# Ranking antibody variants against a cysteine-rich CPCC family protein

The surface this antibody Fv covers is a patchwork of strands, loops and a stretch of helix, with acidic side chains scattered among hydrophobic and polar ones. It belongs to the target, a cysteine-rich CPCC family protein from Bacillales. Every structure here is predicted, and every binding outcome is computed from those structures rather than measured.

Target sequence: MCARYTCPVCGYDGLEEPTYYENFAGSNEICACCGFEFGVDDFDCDTFEHEGLTEREIVEESHRIWREKWINDHFELFDVSAFPKEKKNGRFLKEAGAIKQLNRIKKEGL

Starting design: VH: QVQLVQSGAEVKKPGASVKVSCKASGYTFTDVGIHWVRQAPGQGLEWMGYIRILGGITKYNEKFKGKATMTSDTSASTAYMELSSLRSDDTAVYYCARYRGHGHLSFAYWGQGTTVTVSS VL: DIVMTQSPSTLSASVGDRVTITCKASQSIFSYLAWYQQKPGKAPKLLISDASTLQSGVPSRFSGSGSGTEFTLTISSLQPDDFATYFCQQGAKLPLTFGQGTKLEIK

Computed backbone of the complex, before any changes:
């Protein structure tokens, strides 16, 4: 079984690469579930003040903000076609699946 | 091998528009966004914005909002940048670029550039 | 916007010289800095990513160092092929920004 990686934003477990390499070099993979692009969206200039924060703190806060938006947007899927019909309600991930994913983040310490 | 091939040079009058194309090959076009960078004659480089091909999401440098429109055609593996209401100070070479596949937004692959000349 | 300031703007040097170009960022960009070489009529060529990572096919006489707000590009023994303009670029925060460039002229 090929290794798959967990999205630290939404808990989707189908990522093809580790999200970051050494020095927080993003994979540039786009999570099919929440749409976060690793190495791009983690450095959005309008989401919070970066001054005084470490690389890890910037990345983690960016993930938290994106996650909150994704939750508030009712688990909208970025790439709807990547998900089987039984997991989704239209363009949205079903709530039971979303809760399972969010619990995975906490369990894995992401 | 990754290639970005741009459309040819354009000469335009003020007030016209121009659409520059950037055809990608050697990778899955939807996997990586396309960025646009301009260089006025004898000047440095300015990042204009990018399009995330999957989903068609754009982010623009504030300086170019309203001037530039970035789109893509996935079936043709081609990104486009349209410049509207051209002025003489839009005269520049316009490049498309993409990053190497991981890392902090450094552009390993560039198109050959498209010269846009705006003159009366 | 993060302002990138290069020095010097123009540098004259001879073959064999050690050349250093400096790039300063207006705020910390950690090590998220790229160096490019550009020859007339050509697209920029990526030399160094992440402040110090030499790109494949780039001669080992090129090296980069620095973190935070100050960065340097060094050419240990200048060759005729190195005549070009050099740009730094930060990859830490949108909008991405470039230094104004350093034109390296061979004496």
């Amino acid at each position: 079984m090929c290794a798959r990686y967990t999205c630290p934003v939404c808990g989707y477990d189908g990522l093809e690469e580790p999200t970051y390499y050494e020095n927080f070099a993003g994979s540039n993979e786009i999570c099919a579930c929440c749409g976060f692009e690793f190495g791009v969206d983690d450095f959005d200039c309008d989401t919070f003040e970066h001054e005084g924060l470490t690389e890890r703190e910037i990345v983690e806060e960016s993930h938290r903000i994106w996650r909150e938006k994704w939750i508030n947007d009712h688990f909208e899927l970025f790439d709807v076609s990547a998900f089987p019909k039984e997991k989704k309600n239209g363009r949205f991930l079903k709530e039971a699946g979303a809760i399972k994913q969010l619990n995975r983040i906490k369990k894995e310490g992401l | 091998q990754v290639q970005l091939v741009q459309s040819g040079a354009e000469v335009k009058k003020p007030g016209a528009s121009v659409k520059v194309s950037c055809k990608a090959s050697g990778y899955t076009f939807t996997d990586v966004g396309i960025h646009w960078v301009r260089q006025a004659p004898g000047q440095g480089l300015e990042w204009m914005g990018y399009i995330r091909i999957l989903g068609g999401i754009t982010k623009y440098n504030e300086k170019f909002k309203g001037k530039a429109t970035m789109t893509s055609d996935t079936s043709a593996s081609t990104a486009y940048m349209e410049l509207s209401s051209l002025r003489s100070d839009d005269t520049a070479v316009y490049y498309c670029a993409r990053y190497r596949g991981h890392g902090h937004l450094s552009f390993a692959y560039w198109g050959q550039g498209t010269t846009v000349t705006v003159s009366s | 916007d993060i302002v990138m300031t290069q020095s010097p703007s123009t540098l004259s040097a001879s073959v064999g010289d050690r050349v250093t170009i400096t790039c300063k960022a207006s705020q910390s960009i950690f090590s998220y800095l790229a160096w490019y070489q550009q020859k007339p009529g050509k697209a920029p060529k990526l030399l160094i990513s992440d402040a110090s990572t030499l790109q494949s096919g780039v001669p080992s006489r090129f090296s980069g160092s620095g973190s935070g707000t100050e960065f340097t590009l060094t050419i240990s023994s200048l060759q005729p092929d190195d005549f070009a303009t050099y740009f730094c670029q930060q990859g830490a925060k949108l909008p991405l920004t470039f230094g104004q460039g350093t034109k390296l002229e061979i004496k």

Numbering runs sequentially along each chain, and antibody residues are marked heavy or light. Each variant is compared with the working design, the best one so far.

## Light F30->T

What happens with threonine in place of this CDR-L1 phenylalanine?

Light F30->T is predicted to weaken binding sharply and is not kept. The phenylalanine lies against target T54, E55 and I58, where a loop meets a helix. The variant cannot be placed reliably on the target, possibly because threonine is too small to cover that patch.

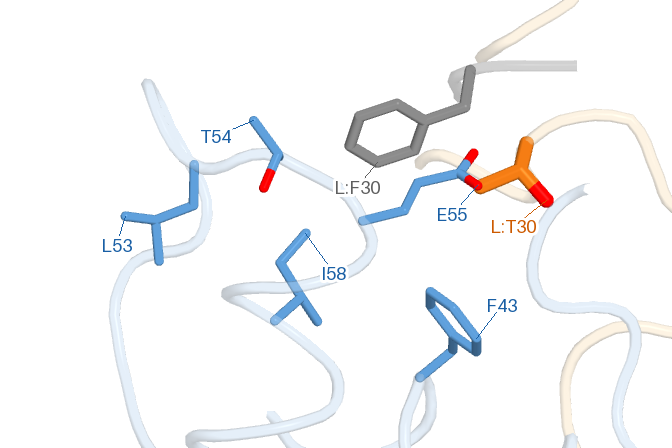
Light F30->T beside target F43, T54, E55 and I58, with the old side chain in gray, the new one in orange and target residues in blue. Dashes in these pictures mark polar contacts in a single prediction; only those that persist from model to model count as bonds in the text.

## Heavy I57->Y + heavy Y99->R

How does a tyrosine in CDR-H2 combine with an arginine in CDR-H3?

Heavy I57->Y + heavy Y99->R leaves predicted binding about the same, so the working design stands. Like the old tyrosine, heavy R99 rests on target N28, but it adds a hydrogen bond there and replaces the hydrogen bond to target E37 with a salt bridge. Heavy H102 also gains a hydrogen bond to target E17, while heavy Y57 loses the isoleucine's contact with target F78. These gains and losses may cancel.

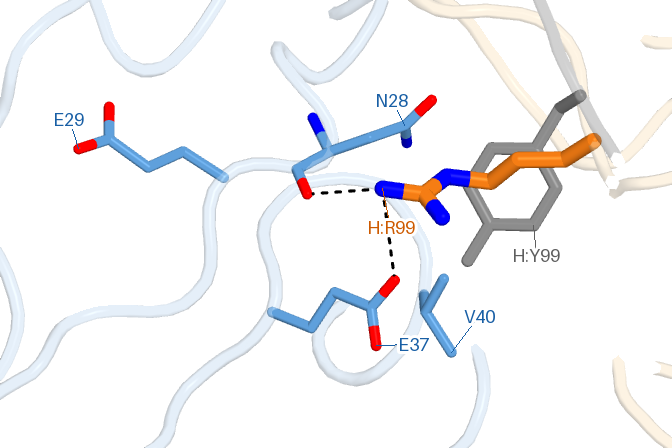
Heavy Y99->R with target N28, E29, E37 and V40.

## Heavy G55->A + heavy H104->I

What follows from putting nonpolar side chains in CDR-H2 and CDR-H3?

Heavy G55->A + heavy H104->I underperforms badly in silico, and neither mutation is retained. Heavy G55 only grazes target F78, whereas heavy H104 hydrogen-bonds to the backbone of target N23 and leans on target A25. The variant yields no trustworthy complex. Isoleucine's side chain cannot make that hydrogen bond, but either mutation could contribute.

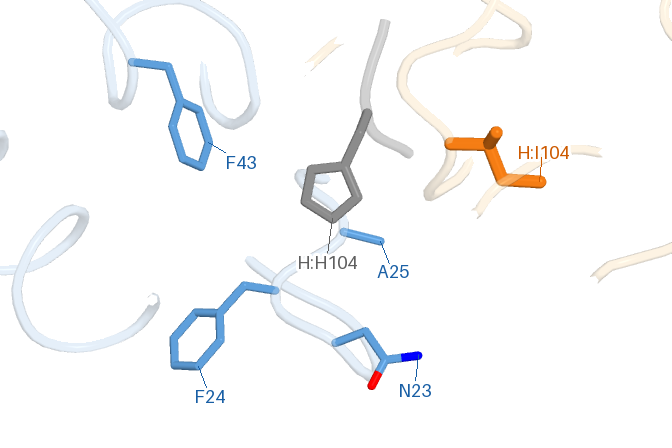
Heavy H104->I, laid onto the earlier design's pose, near target N23, F24, A25 and F43.

## Heavy R52->L

Can leucine take the place of this CDR-H2 arginine?

Heavy R52->L is expected to reduce affinity greatly and is set aside. The arginine forms salt bridges with target E37 and D41, hydrogen-bonds to the backbone of target G35 and touches target I30. With leucine, no convincing binding arrangement emerges. A short hydrocarbon side chain probably lacks the reach and polarity for this acidic patch.

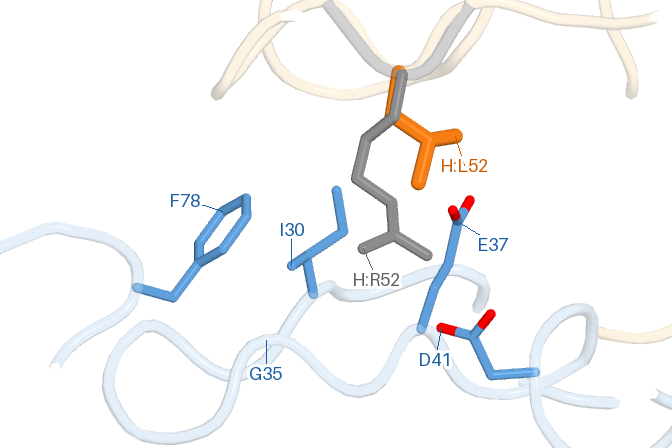
Heavy R52->L, superimposed on the earlier pose, with target I30, G35, E37 and D41.

## Light F30->N

How does asparagine fare at light position 30?

A large drop in affinity is expected from light F30->N, so phenylalanine stays. The ring's packing against target T54, E55 and I58 gives way to an uncertain placement of the antibody. As with threonine, a small polar group seems a poor substitute for a broad hydrophobic face.

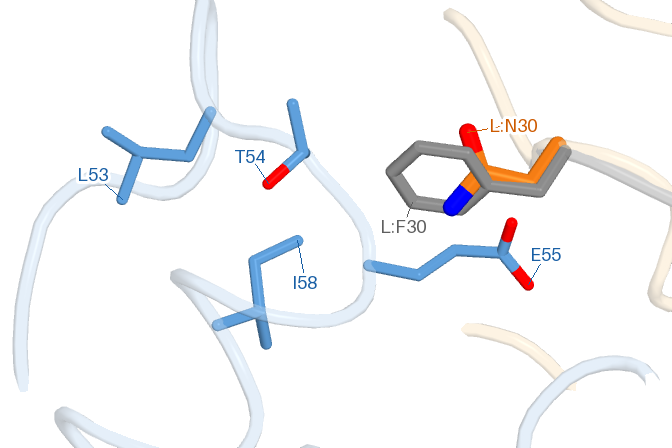
Light F30->N, laid onto the earlier pose, beside target L53, T54, E55 and I58.

## Light Y32->L

What does leucine do in place of this CDR-L1 tyrosine?

Light Y32->L is predicted to weaken binding severely and is dropped. The tyrosine both sits against target F43 and hydrogen-bonds to target E55. The variant's contacts are too uncertain to read, but leucine has no polar group to offer the glutamate, which may explain part of the loss.

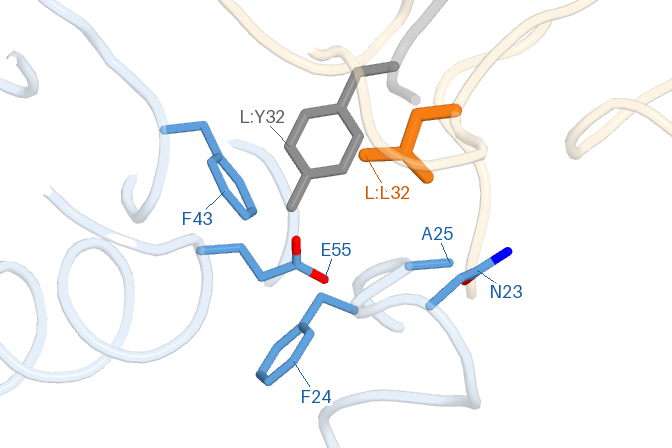
Light Y32->L with target F24, F43 and E55.

## Heavy H104->M

Can methionine stand in for this CDR-H3 histidine?

Heavy H104->M underperforms by a wide margin in silico, leaving the working design unchanged. No dependable complex is predicted. Methionine might still cover target A25, but its side chain cannot hydrogen-bond to the backbone of target N23. Made alone, this mutation suggests that the histidine's polar ring matters.

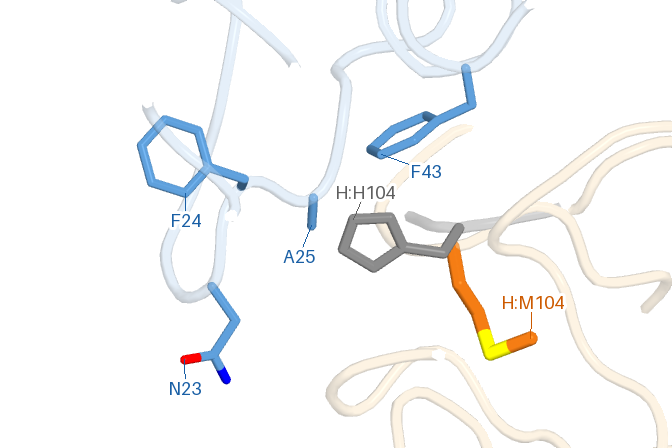
Heavy H104->M, overlaid on the earlier pose, near target N23, F24 and A25.

## Heavy L54->K + light Y32->R

What comes of adding positive charge to both CDR-H2 and CDR-L1?

Heavy L54->K + light Y32->R is predicted to strengthen binding, and this variant becomes the working design. Light R32 keeps the contact with target F43, exchanges the hydrogen bond to target E55 for a salt bridge, and adds a hydrogen bond to the backbone of target F24. Heavy K54 finds no lasting partner in this model, whereas leucine touched target F78. The arginine's contacts offer a plausible explanation, though neither mutation is tested alone.

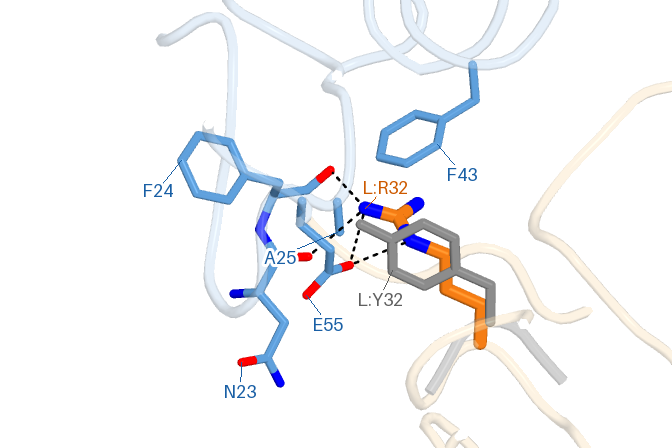
Light Y32->R among target N23, F24, A25, F43 and E55.

## Heavy R52->Y

How does tyrosine compare with arginine at heavy position 52?

Heavy R52->Y performs about equally in silico and is not adopted. In the model of the current working design, the arginine only packs against target I30, and tyrosine does likewise. A large side chain with a polar tip may suffice, although leucine was tested in a different background.

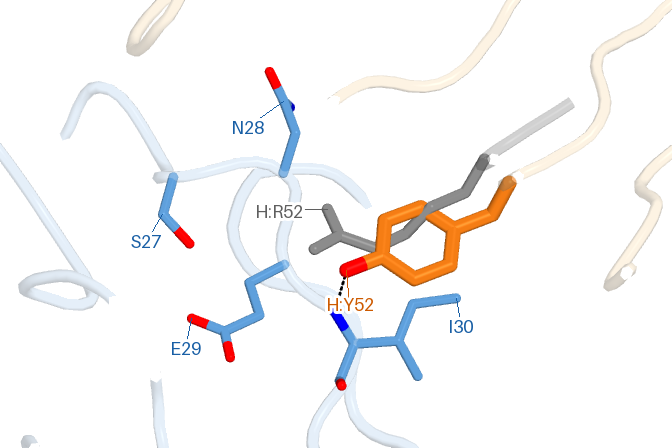
Heavy R52->Y with target S27, N28, E29 and I30.

## Light R32->Q

What if glutamine replaces the new CDR-L1 arginine?

Light R32->Q is expected to reduce affinity steeply, so arginine remains. The variant has no well-defined position on the target. Shorter and uncharged, glutamine cannot form the salt bridge to target E55 and may struggle to reach both target F43 and the F24 backbone. Taken with leucine, it suggests that this site needs length and polarity together.

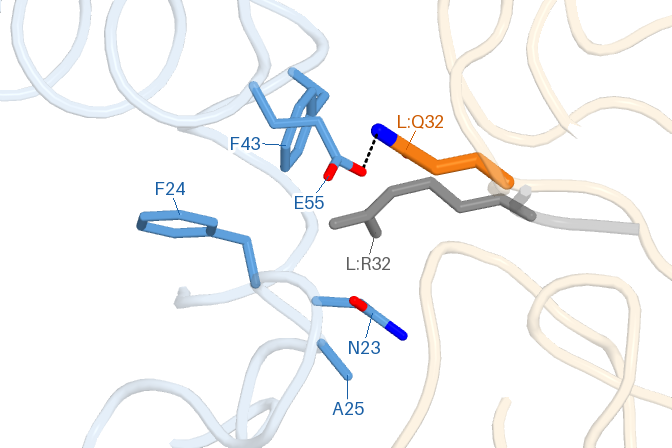
Light R32->Q near target F24, F43 and E55.

## Heavy G101->K

What happens when a CDR-H3 glycine becomes lysine?

Heavy G101->K outperforms the working design in silico and is carried forward. Glycine makes no consistent contact, while lysine reaches a salt bridge with E17 in a target loop. Heavy H104 also gains packing against target N23. The benefit plausibly comes from extending a positive charge toward an acidic side chain.

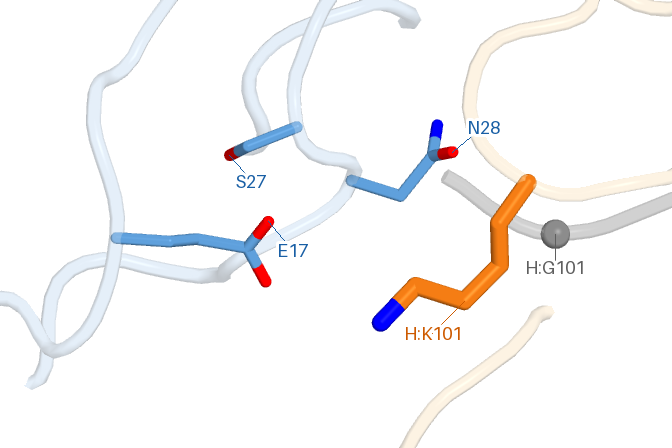
Heavy G101->K, with the old binder laid onto the new pose, beside target E17, S27 and N28.

## Light L94->F

How does an aromatic ring compare with leucine in CDR-L3?

Light L94->F is expected to enhance affinity and joins the working design. Leucine touches target D44, and phenylalanine spreads over target V40 as well, so broader hydrophobic contact is a likely cause. Elsewhere, light Q27 settles against target E51, and heavy R52 loses a hydrogen bond to the backbone of target G35.

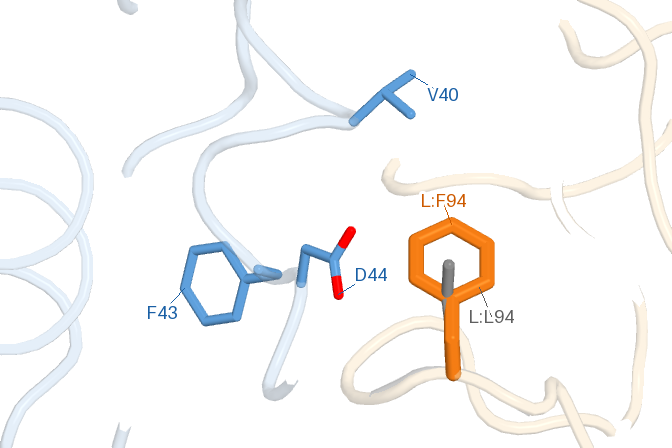
Light L94->F with target V40, F43 and D44.

## Light F30->S

What does serine do at light position 30 in this background?

Light F30->S is predicted to weaken binding greatly and is rejected. Phenylalanine now spans target F43, T54, E55 and I58, whereas serine contacts only E55. Its new hydrogen bond to that residue apparently cannot repay the lost packing.

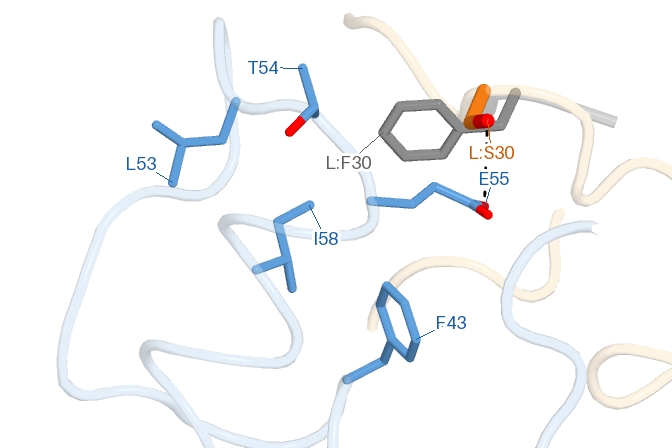
Light F30->S beside target F43, T54, E55 and I58.

## Heavy G55->S

What changes when this CDR-H2 glycine gains a small side chain?

Heavy G55->S underperforms in silico, so glycine is kept. Serine makes fuller contact with target F78, which glycine merely brushes, but heavy R52 loses its packing on target I30 and light Q27 leaves target E51. The extra bulk may shift the loop or the way the antibody sits.

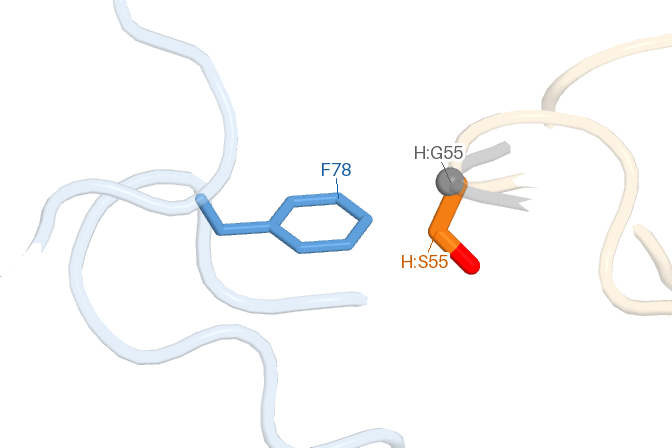
Heavy G55->S next to target F78.

## Light S31->G

What is the effect of removing this CDR-L1 side chain?

Light S31->G leaves expected affinity essentially unchanged and is not taken up. Serine only skims target N23 and glycine has no regular contact, so the side chain appears to contribute little.

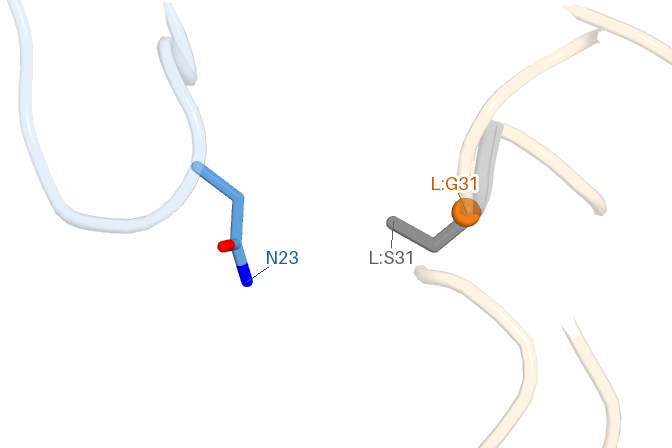
Light S31->G next to target N23.

## The final design and what the target wants

The best design overall carries heavy L54->K + heavy G101->K + light Y32->R + light L94->F. It far outperforms the starting design in silico, and its interface is predicted with confidence.

Final design: VH: QVQLVQSGAEVKKPGASVKVSCKASGYTFTDVGIHWVRQAPGQGLEWMGYIRIKGGITKYNEKFKGKATMTSDTSASTAYMELSSLRSDDTAVYYCARYRKHGHLSFAYWGQGTTVTVSS VL: DIVMTQSPSTLSASVGDRVTITCKASQSIFSRLAWYQQKPGKAPKLLISDASTLQSGVPSRFSGSGSGTEFTLTISSLQPDDFATYFCQQGAKFPLTFGQGTKLEIK

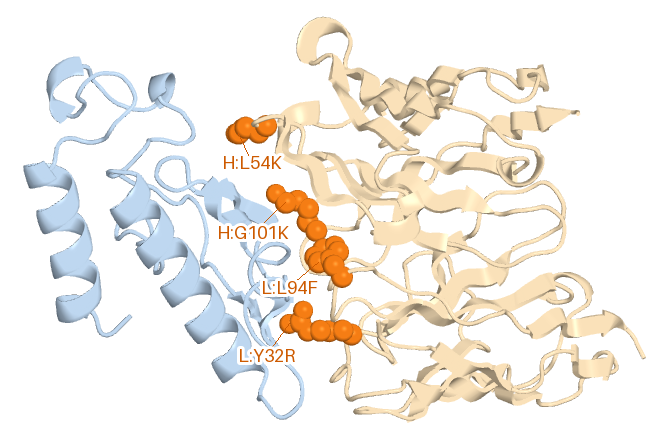
The whole final complex, with the target in pale blue, the antibody in pale orange and side chains that differ from the start as orange spheres.

On the light chain, the predictions favor aromatic packing: light F30 across target F43, T54, E55 and I58, and light F94 over target V40 and D44. Light position 32 appears to need a long side chain with a polar tip, such as arginine, that engages both target F43 and E55.

On the heavy chain, they favor positive charge near acidic residues. Heavy R52 pairs with target E37 and D41, though tyrosine is tolerated there in an earlier design. Heavy K101 can reach target E17, but the final model shows it against target N28, so that salt bridge is uncertain. Heavy H104 supplies a polar ring that hydrogen-bonds to the backbone of target N23 and A25. Heavy Y50, K54, K59, Y99 and H102 also touch the target, although no variant isolates their roles.

The predictions argue against small polar residues at light 30, leucine or glutamine at light 32, leucine at heavy 52 and nonpolar replacements at heavy 104. They also favor leaving heavy 55 as glycine, since an added local contact there comes with losses elsewhere.